Redesigning a minibinder for a phosphopantetheine-binding protein

The binder covers a surface of short helices and loops on a phosphopantetheine-binding protein from Alphaproteobacteria, where aromatic and aliphatic side chains lie among acidic ones. The starting design is a helical minibinder of 93 residues. All structures and binding outcomes here are computational predictions, and none has been measured in an experiment.

Target: MDTVAPRIAKYIEEQFLVIFGEDFDVDTNLFEAGIMDSFGYVQLLGFLQSEFQLTLEDDEFLTNVMSSLRRMAVAASAKLVQQQER

Starting design: MKEEEIIEEFKKIDKKYYEEVKKLMKEKGLSVKEARKKLRKKEFKKQKKIAKEIFGDLSEEELDKIILYYVVKAVKEVFKEDKSGEFAKVFNQ

Modelled complex:
Amino acid sequence: MDTVAPRIAKYIEEQFLVIFGEDFDVDTNLFEAGIMDSFGYVQLLGFLQSEFQLTLEDDEFLTNVMSSLRRMAVAASAKLVQQQER
Amino acid sequence: MKEEEIIEEFKKIDKKYYEEVKKLMKEKGLSVKEARKKLRKKEFKKQKKIAKEIFGDLSEEELDKIILYYVVKAVKEVFKEDKSGEFAKVFNQ
């Protein structure tokens, strides 16, 4: 759980050429702050699925507002718990 | 407005953004990541503008949700239609 957010942050830094703590924090709206573009968001969703071995359904995942690192980490953590209970 | 029409509006933004990224890479000798970094806030402003025009004034959370929904739908369709791989060459680096 606590290791999810740092792994997502590292991906954002490397792919979008930004620095956690300088350009964004856990609550920054990544689109509005200009941290990522539309293609970057789709890449990030793919990263979440591959990195955490998640099965994500479009409707369920898209209905959550995943505009920040914190929200992405919470959503990914919740999915990991759900998958472990199956 | 029908969902398909809304998706087409977001796809137009995606395709124009792709052309702008290629142009900036060529003119400035930038990597794709550097060119995207310079242009991505402008892309979001266009997406936010069209979402507000279609759906009216919503809370920030509701607006983010709608924008993200159509962002994903539009990008996936652009890649699905990308028979030459031109979009993939730019955005899968």

Each candidate makes substitutions in the binder and is compared with the running best, initially the starting design. Residues belong to the binder unless marked as the target's.

1. D64E lengthens a helix 3 aspartate that hydrogen-bonds to target N29. Our model estimates that binding does not change. The glutamate keeps that bond and reaches target S67 and V65, but L68 loses its contact with target S67, so the changes may cancel.

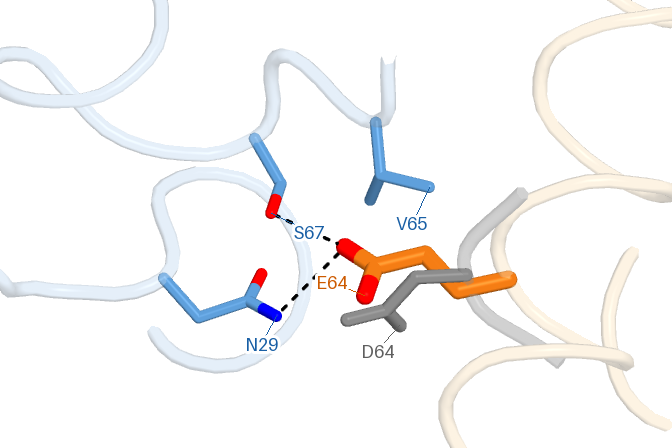
D64E beside target N29, V65 and S67, with the old side chain gray, the new one orange and target residues blue. The close-ups each come from a single predicted structure, whose polar contacts are dashed; the text counts only contacts that most of the models share.

2. Y17I replaces a helix 1 tyrosine that hydrogen-bonds to target D37 and lies against both it and target F39. What happens to predicted binding is that it stays put. Isoleucine makes no lasting target contact, suggesting that the tyrosine contributes little in this setting.

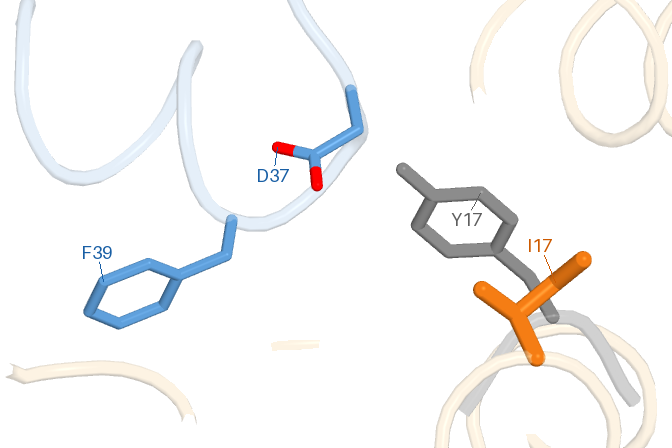
Y17I with target D37 and F39.

3. K41T shortens a helix 2 lysine that only grazes target E32 and G34. What it does to modeled binding is leave it as is. Threonine still brushes target G34, and so peripheral a lysine probably has little to lose.

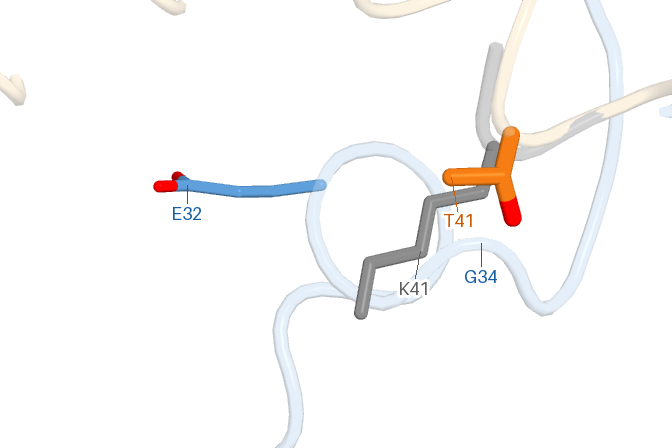
K41T with target E32 and G34.

4. V71Y enlarges a helix 3 valine resting on target F31 and S38. Scoring places its predicted binding level with the running best. The ring also reaches target Y41, but E43 and Q47 lose their hydrogen bonds to target S38, which may offset the added packing.

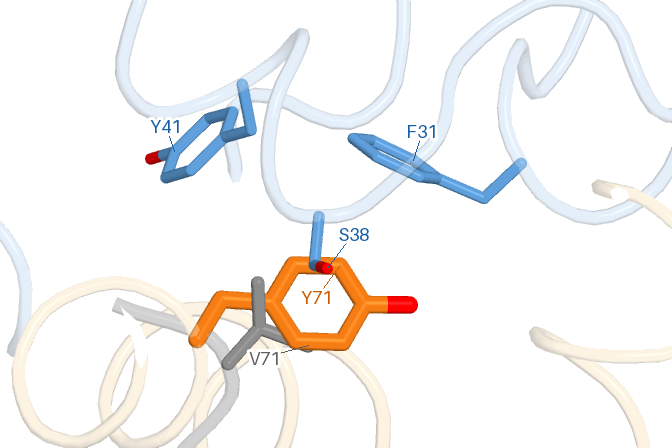
V71Y with target F31, S38 and Y41.

5. Y17R puts a positive charge in place of the tyrosine contacting target D37 and F39. The variant is expected to bind about as strongly. Arginine lies against target F39 but forms no salt bridge with target D37, so its charge seems to go unused.

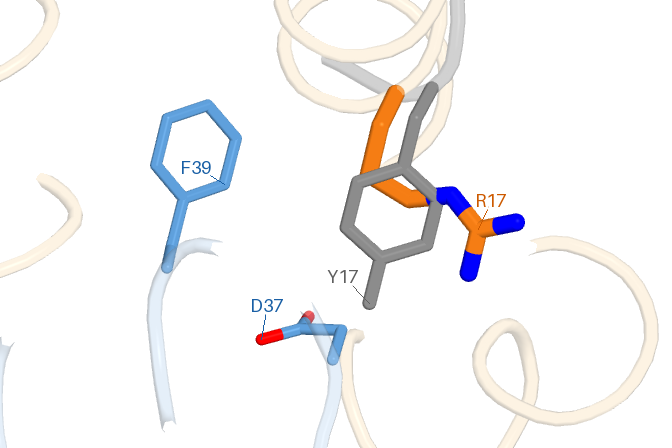
Y17R with target D37 and F39.

6. D14A removes a helix 1 carboxylate that sits against target F39. Looking at D14A, the predicted binding verdict is favorable, and it becomes the running best. Alanine keeps the contact, while Y17 loses its hold on target D37. The likely benefit is that a charged group, costly to strip of water, no longer presses on a nonpolar ring.

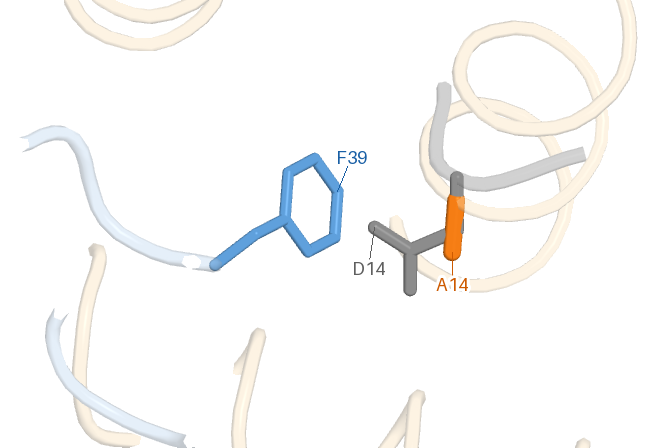
D14A with target F39, the old binder laid onto the new pose.

7. Q47E charges a helix 2 glutamine that hydrogen-bonds to target S38. Our model estimates that it diminishes binding. The bond survives, so the cost probably comes from bringing another negative charge to a surface that already carries target D37.

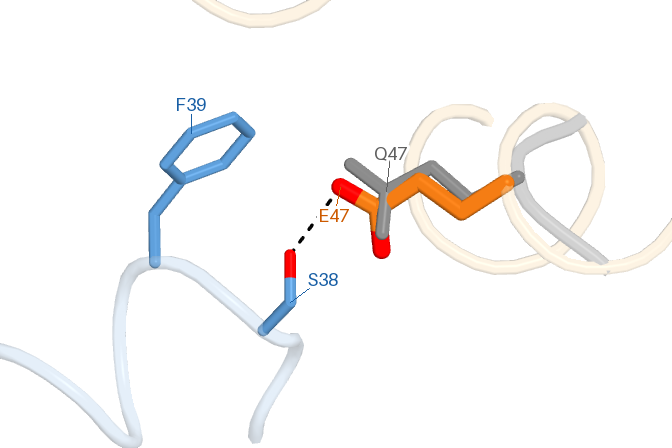
Q47E with target S38 and F39.

8. R40A truncates a helix 2 arginine that hydrogen-bonds to the backbone of target F16, G34 and I35. Computed binding stays put. The binder shifts, alanine settles against target G34 and D37, and Y17 regains its bond to target D37. This rearrangement may compensate for the lost arginine bonds.

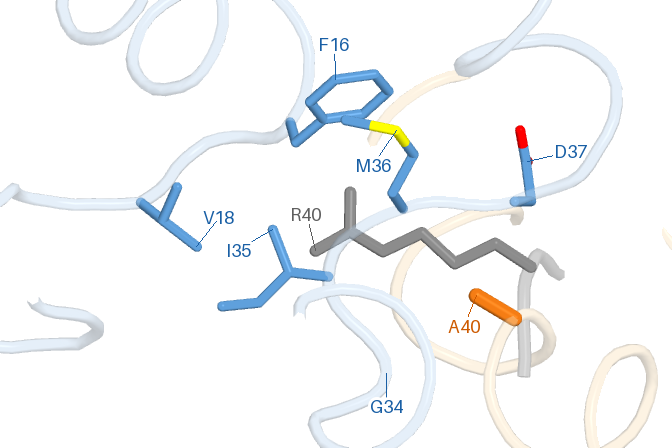
R40A with target F16, G34, I35 and D37.

9. F44W enlarges a helix 2 ring lying on target F31, D37 and S38. What this does to predicted binding is strengthen it, and the candidate, carrying D14A+F44W, becomes the running best. Tryptophan touches the same residues, so its broader ring may simply cover them more fully.

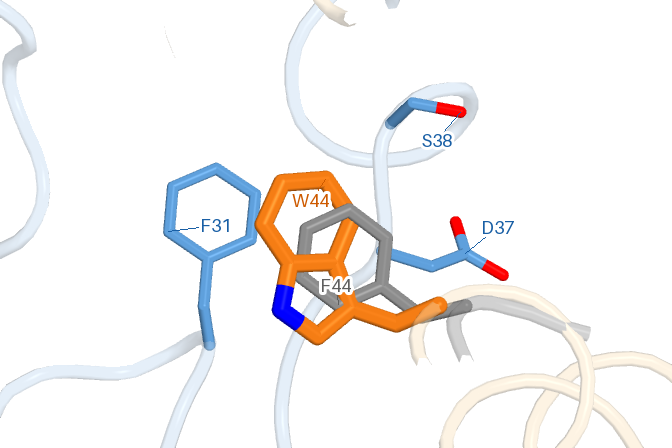
F44W with target F31, D37 and S38.

10. R40L puts a branched, nonpolar side chain where arginine bonds to the backbone of target F16, G34 and I35. Scoring places its predicted binding far below the running best. Leucine lies along target G34 through D37 without hydrogen-bonding. Alanine also lacks those bonds yet is tolerated, so the likelier problem is bulk that shields polar backbone groups without pairing with them.

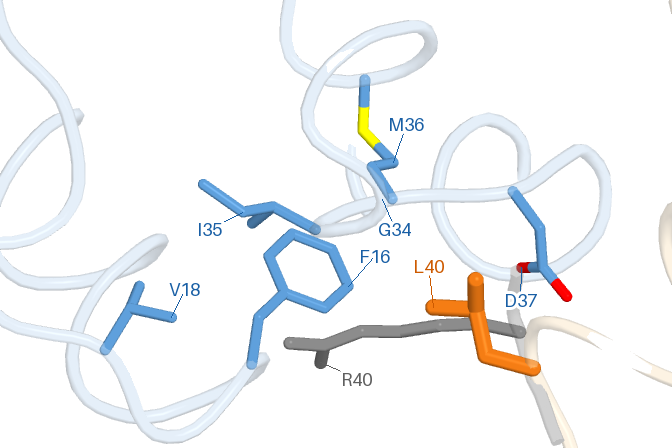
R40L with target G34, I35, M36 and D37.

11. Y17N shrinks the tyrosine, which now rests only on target F39. The variant is predicted to bind less strongly. Asparagine leaves target F39 and scarcely reaches target D37. The lost packing may matter, although Y17I loses it without penalty in the starting design, so any such effect seems to depend on context.

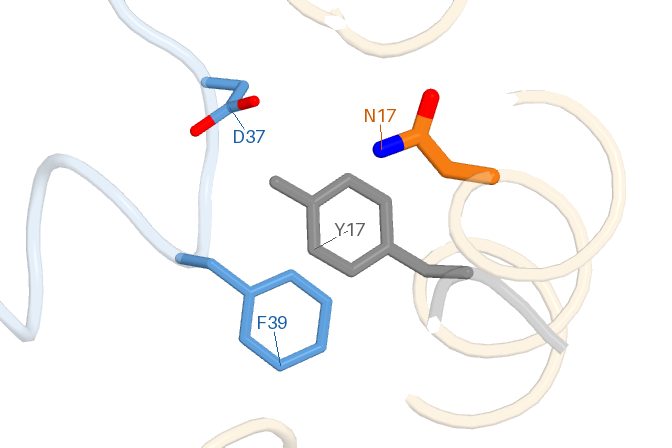
Y17N with target D37 and F39.

12. K65M+I67H+V71I+F91M alters helices 3 and 4. K65 contacts target T63 and V65, I67 grazes target S38, V71 meets target S38 and F39, and F91 lies on target F39 and V42. The computed binding verdict is unfavorable. M65 adds target L62, but H67 makes no stable contact, I71 loses target F39 and M91 loses target V42. Thinner nonpolar packing is a plausible cause, though no single substitution can be blamed.

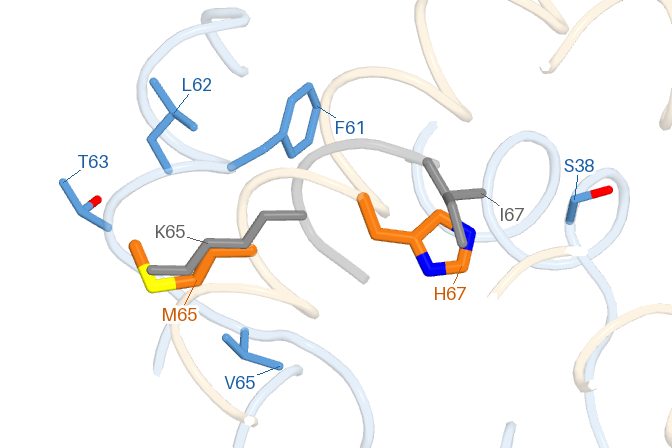
K65M+I67H with target S38, L62, T63 and V65.

13. Y17I+R40Q+L68V+F91R changes a residue in each helix. Y17 and F91 touch target F39, R40 bonds to the target backbone, and L68 sits among target F31, S38, Y41 and V65. Our model estimates that binding is greatly diminished. I17 loses contact, Q40 makes none of the backbone bonds, V68 loses target S38, and R91 loses target V42 while placing a charge against target F39. Any of these could contribute.

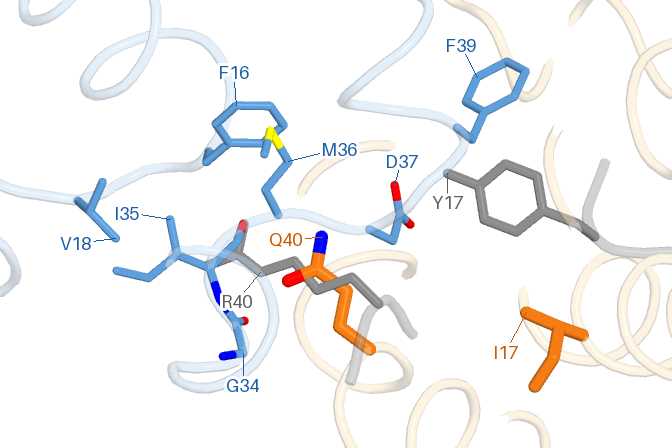
R40Q+Y17I with target G34, I35, D37 and F39.

14. R40A again removes the arginine bonded to the backbone of target F16, G34 and I35, now with W44 present. Predicted binding holds steady. Alanine contacts target G34 and D37, and Y17 and K33 recover hydrogen bonds to the target, apparently repeating the earlier compensation.

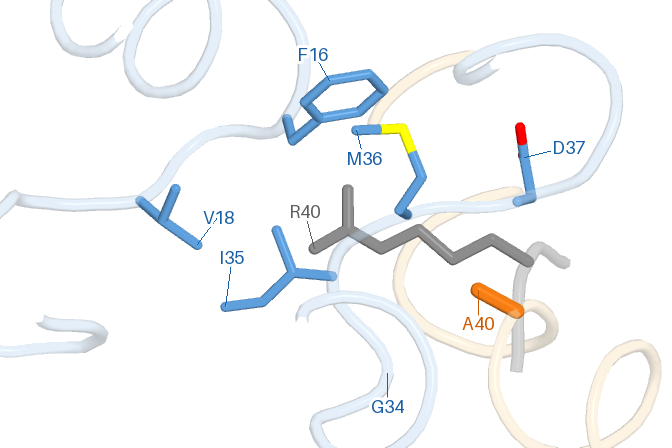
R40A with target F16, G34, I35 and D37.

15. K48R exchanges a helix 2 lysine at the fringe of target E32 for arginine. The substitution leaves modeled binding as it is. A salt bridge forms with target E32, but ion pairs at an interface edge compete with water, which may explain why it adds nothing evident.

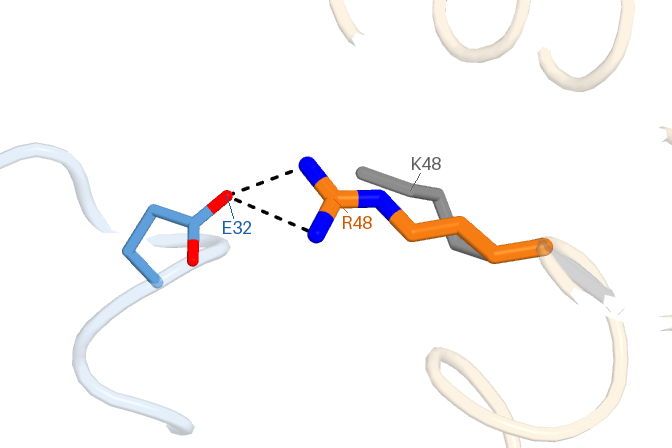
K48R with target E32.

16. E43W+K48Y+K65V+V75Y alters helices 2 and 3. E43 and V75 contact target F39, K48 skims target E32, and K65 meets target T63 and V65. Scoring puts predicted binding far below the running best. W43 finds no stable partner, the other three keep their old partners, and W44 loses target D37. The large new rings may crowd the region around target F39, but the individual effects cannot be separated.

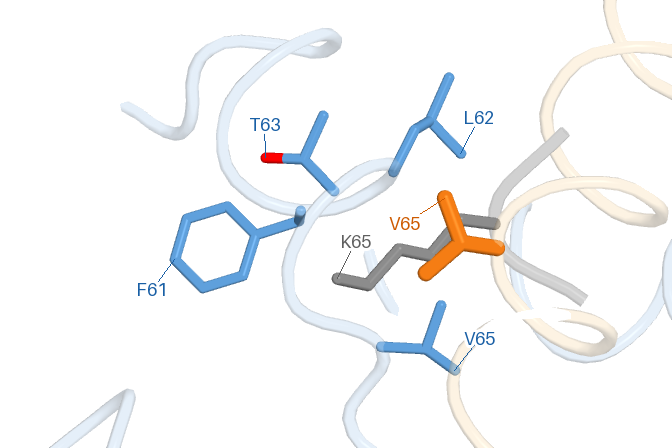
K65V with target L62, T63 and V65.

17. Y17F+R40A+K65A+F87I touches each helix. Y17 rests on target F39, R40 bonds to the target backbone, K65 contacts target T63 and V65, and F87 has no persistent partner. The variant is expected to bind more strongly, and it becomes the running best with all four substitutions. F17 lies on target D37 and F39, A40 meets target G34, and A65 only brushes the target. I87 and Y18 now reach target F39, and R36 pairs with target D37. Fuller enclosure of target F39 may explain the gain. R40A alone is neutral, and none of the others is isolated.

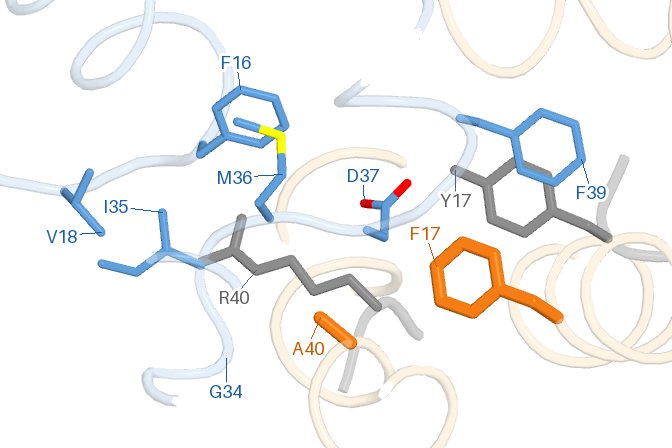
R40A+Y17F with target G34, D37 and F39.

18. A14G removes the methyl group that touches target F39. Looking at A14G, the predicted binding verdict is neutral. Glycine hardly reaches target S38 and F39, which suggests that the benefit of D14A comes from removing aspartate more than from alanine's packing.

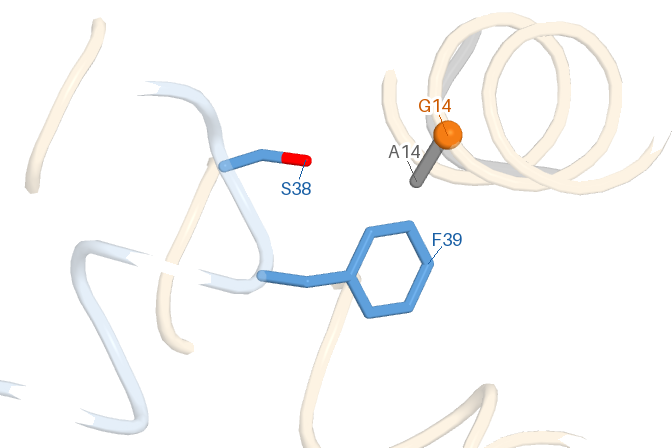
A14G with target S38 and F39.

19. F17R replaces the ring lying on target D37 and F39. Our model estimates that it diminishes binding. Arginine keeps both contacts and adds a salt bridge with target D37. Since Y17R is neutral in the starting design, a nonpolar ring may matter more in this altered setting, where R36 already pairs with target D37.

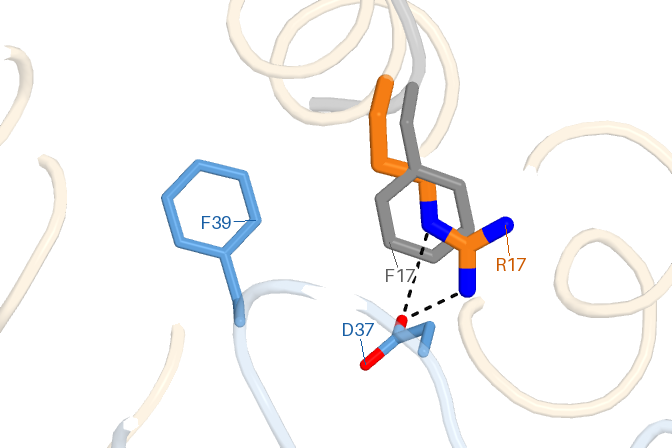
F17R with target D37 and F39.

The overall best is candidate 17, which carries D14A+Y17F+R40A+F44W+K65A+F87I. It is predicted to bind far better than the starting design, with a confidently modeled interface.

Final design: MKEEEIIEEFKKIAKKFYEEVKKLMKEKGLSVKEARKKLAKKEWKKQKKIAKEIFGDLSEEELDAIILYYVVKAVKEVFKEDKSGEIAKVFNQ

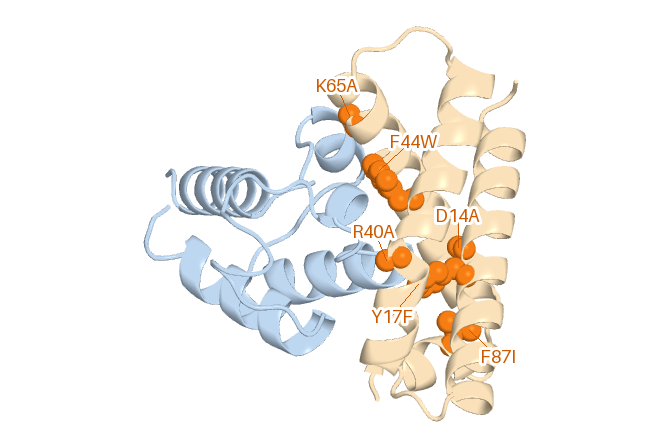
The final complex, with the target pale blue, the binder pale orange and side chains that differ from the start as orange spheres.

The predictions favor a largely nonpolar enclosure for target F39, formed by A14, F17, Y18, V75, V78, F79, I87 and F91. Position 14 suits a small, uncharged residue, and position 17 in this setting prefers phenylalanine to arginine. Tryptophan is favored at 44, over target F31, while L68, Y69 and V72 cover the patch formed by target F31, Y41, F61 and L62. Position 40 accepts alanine or an arginine that bonds to the target backbone. R36, K48, E61 and K76 pair with target D37, E32, R71 and D58, respectively, although adding a salt bridge does not by itself improve predicted binding.

The predictions argue against aspartate at 14, glutamate at 47, leucine at 40 and asparagine at 17. Large rings at 43 and 75 and replacements for F91 also call for caution, though that evidence comes only from combined substitutions.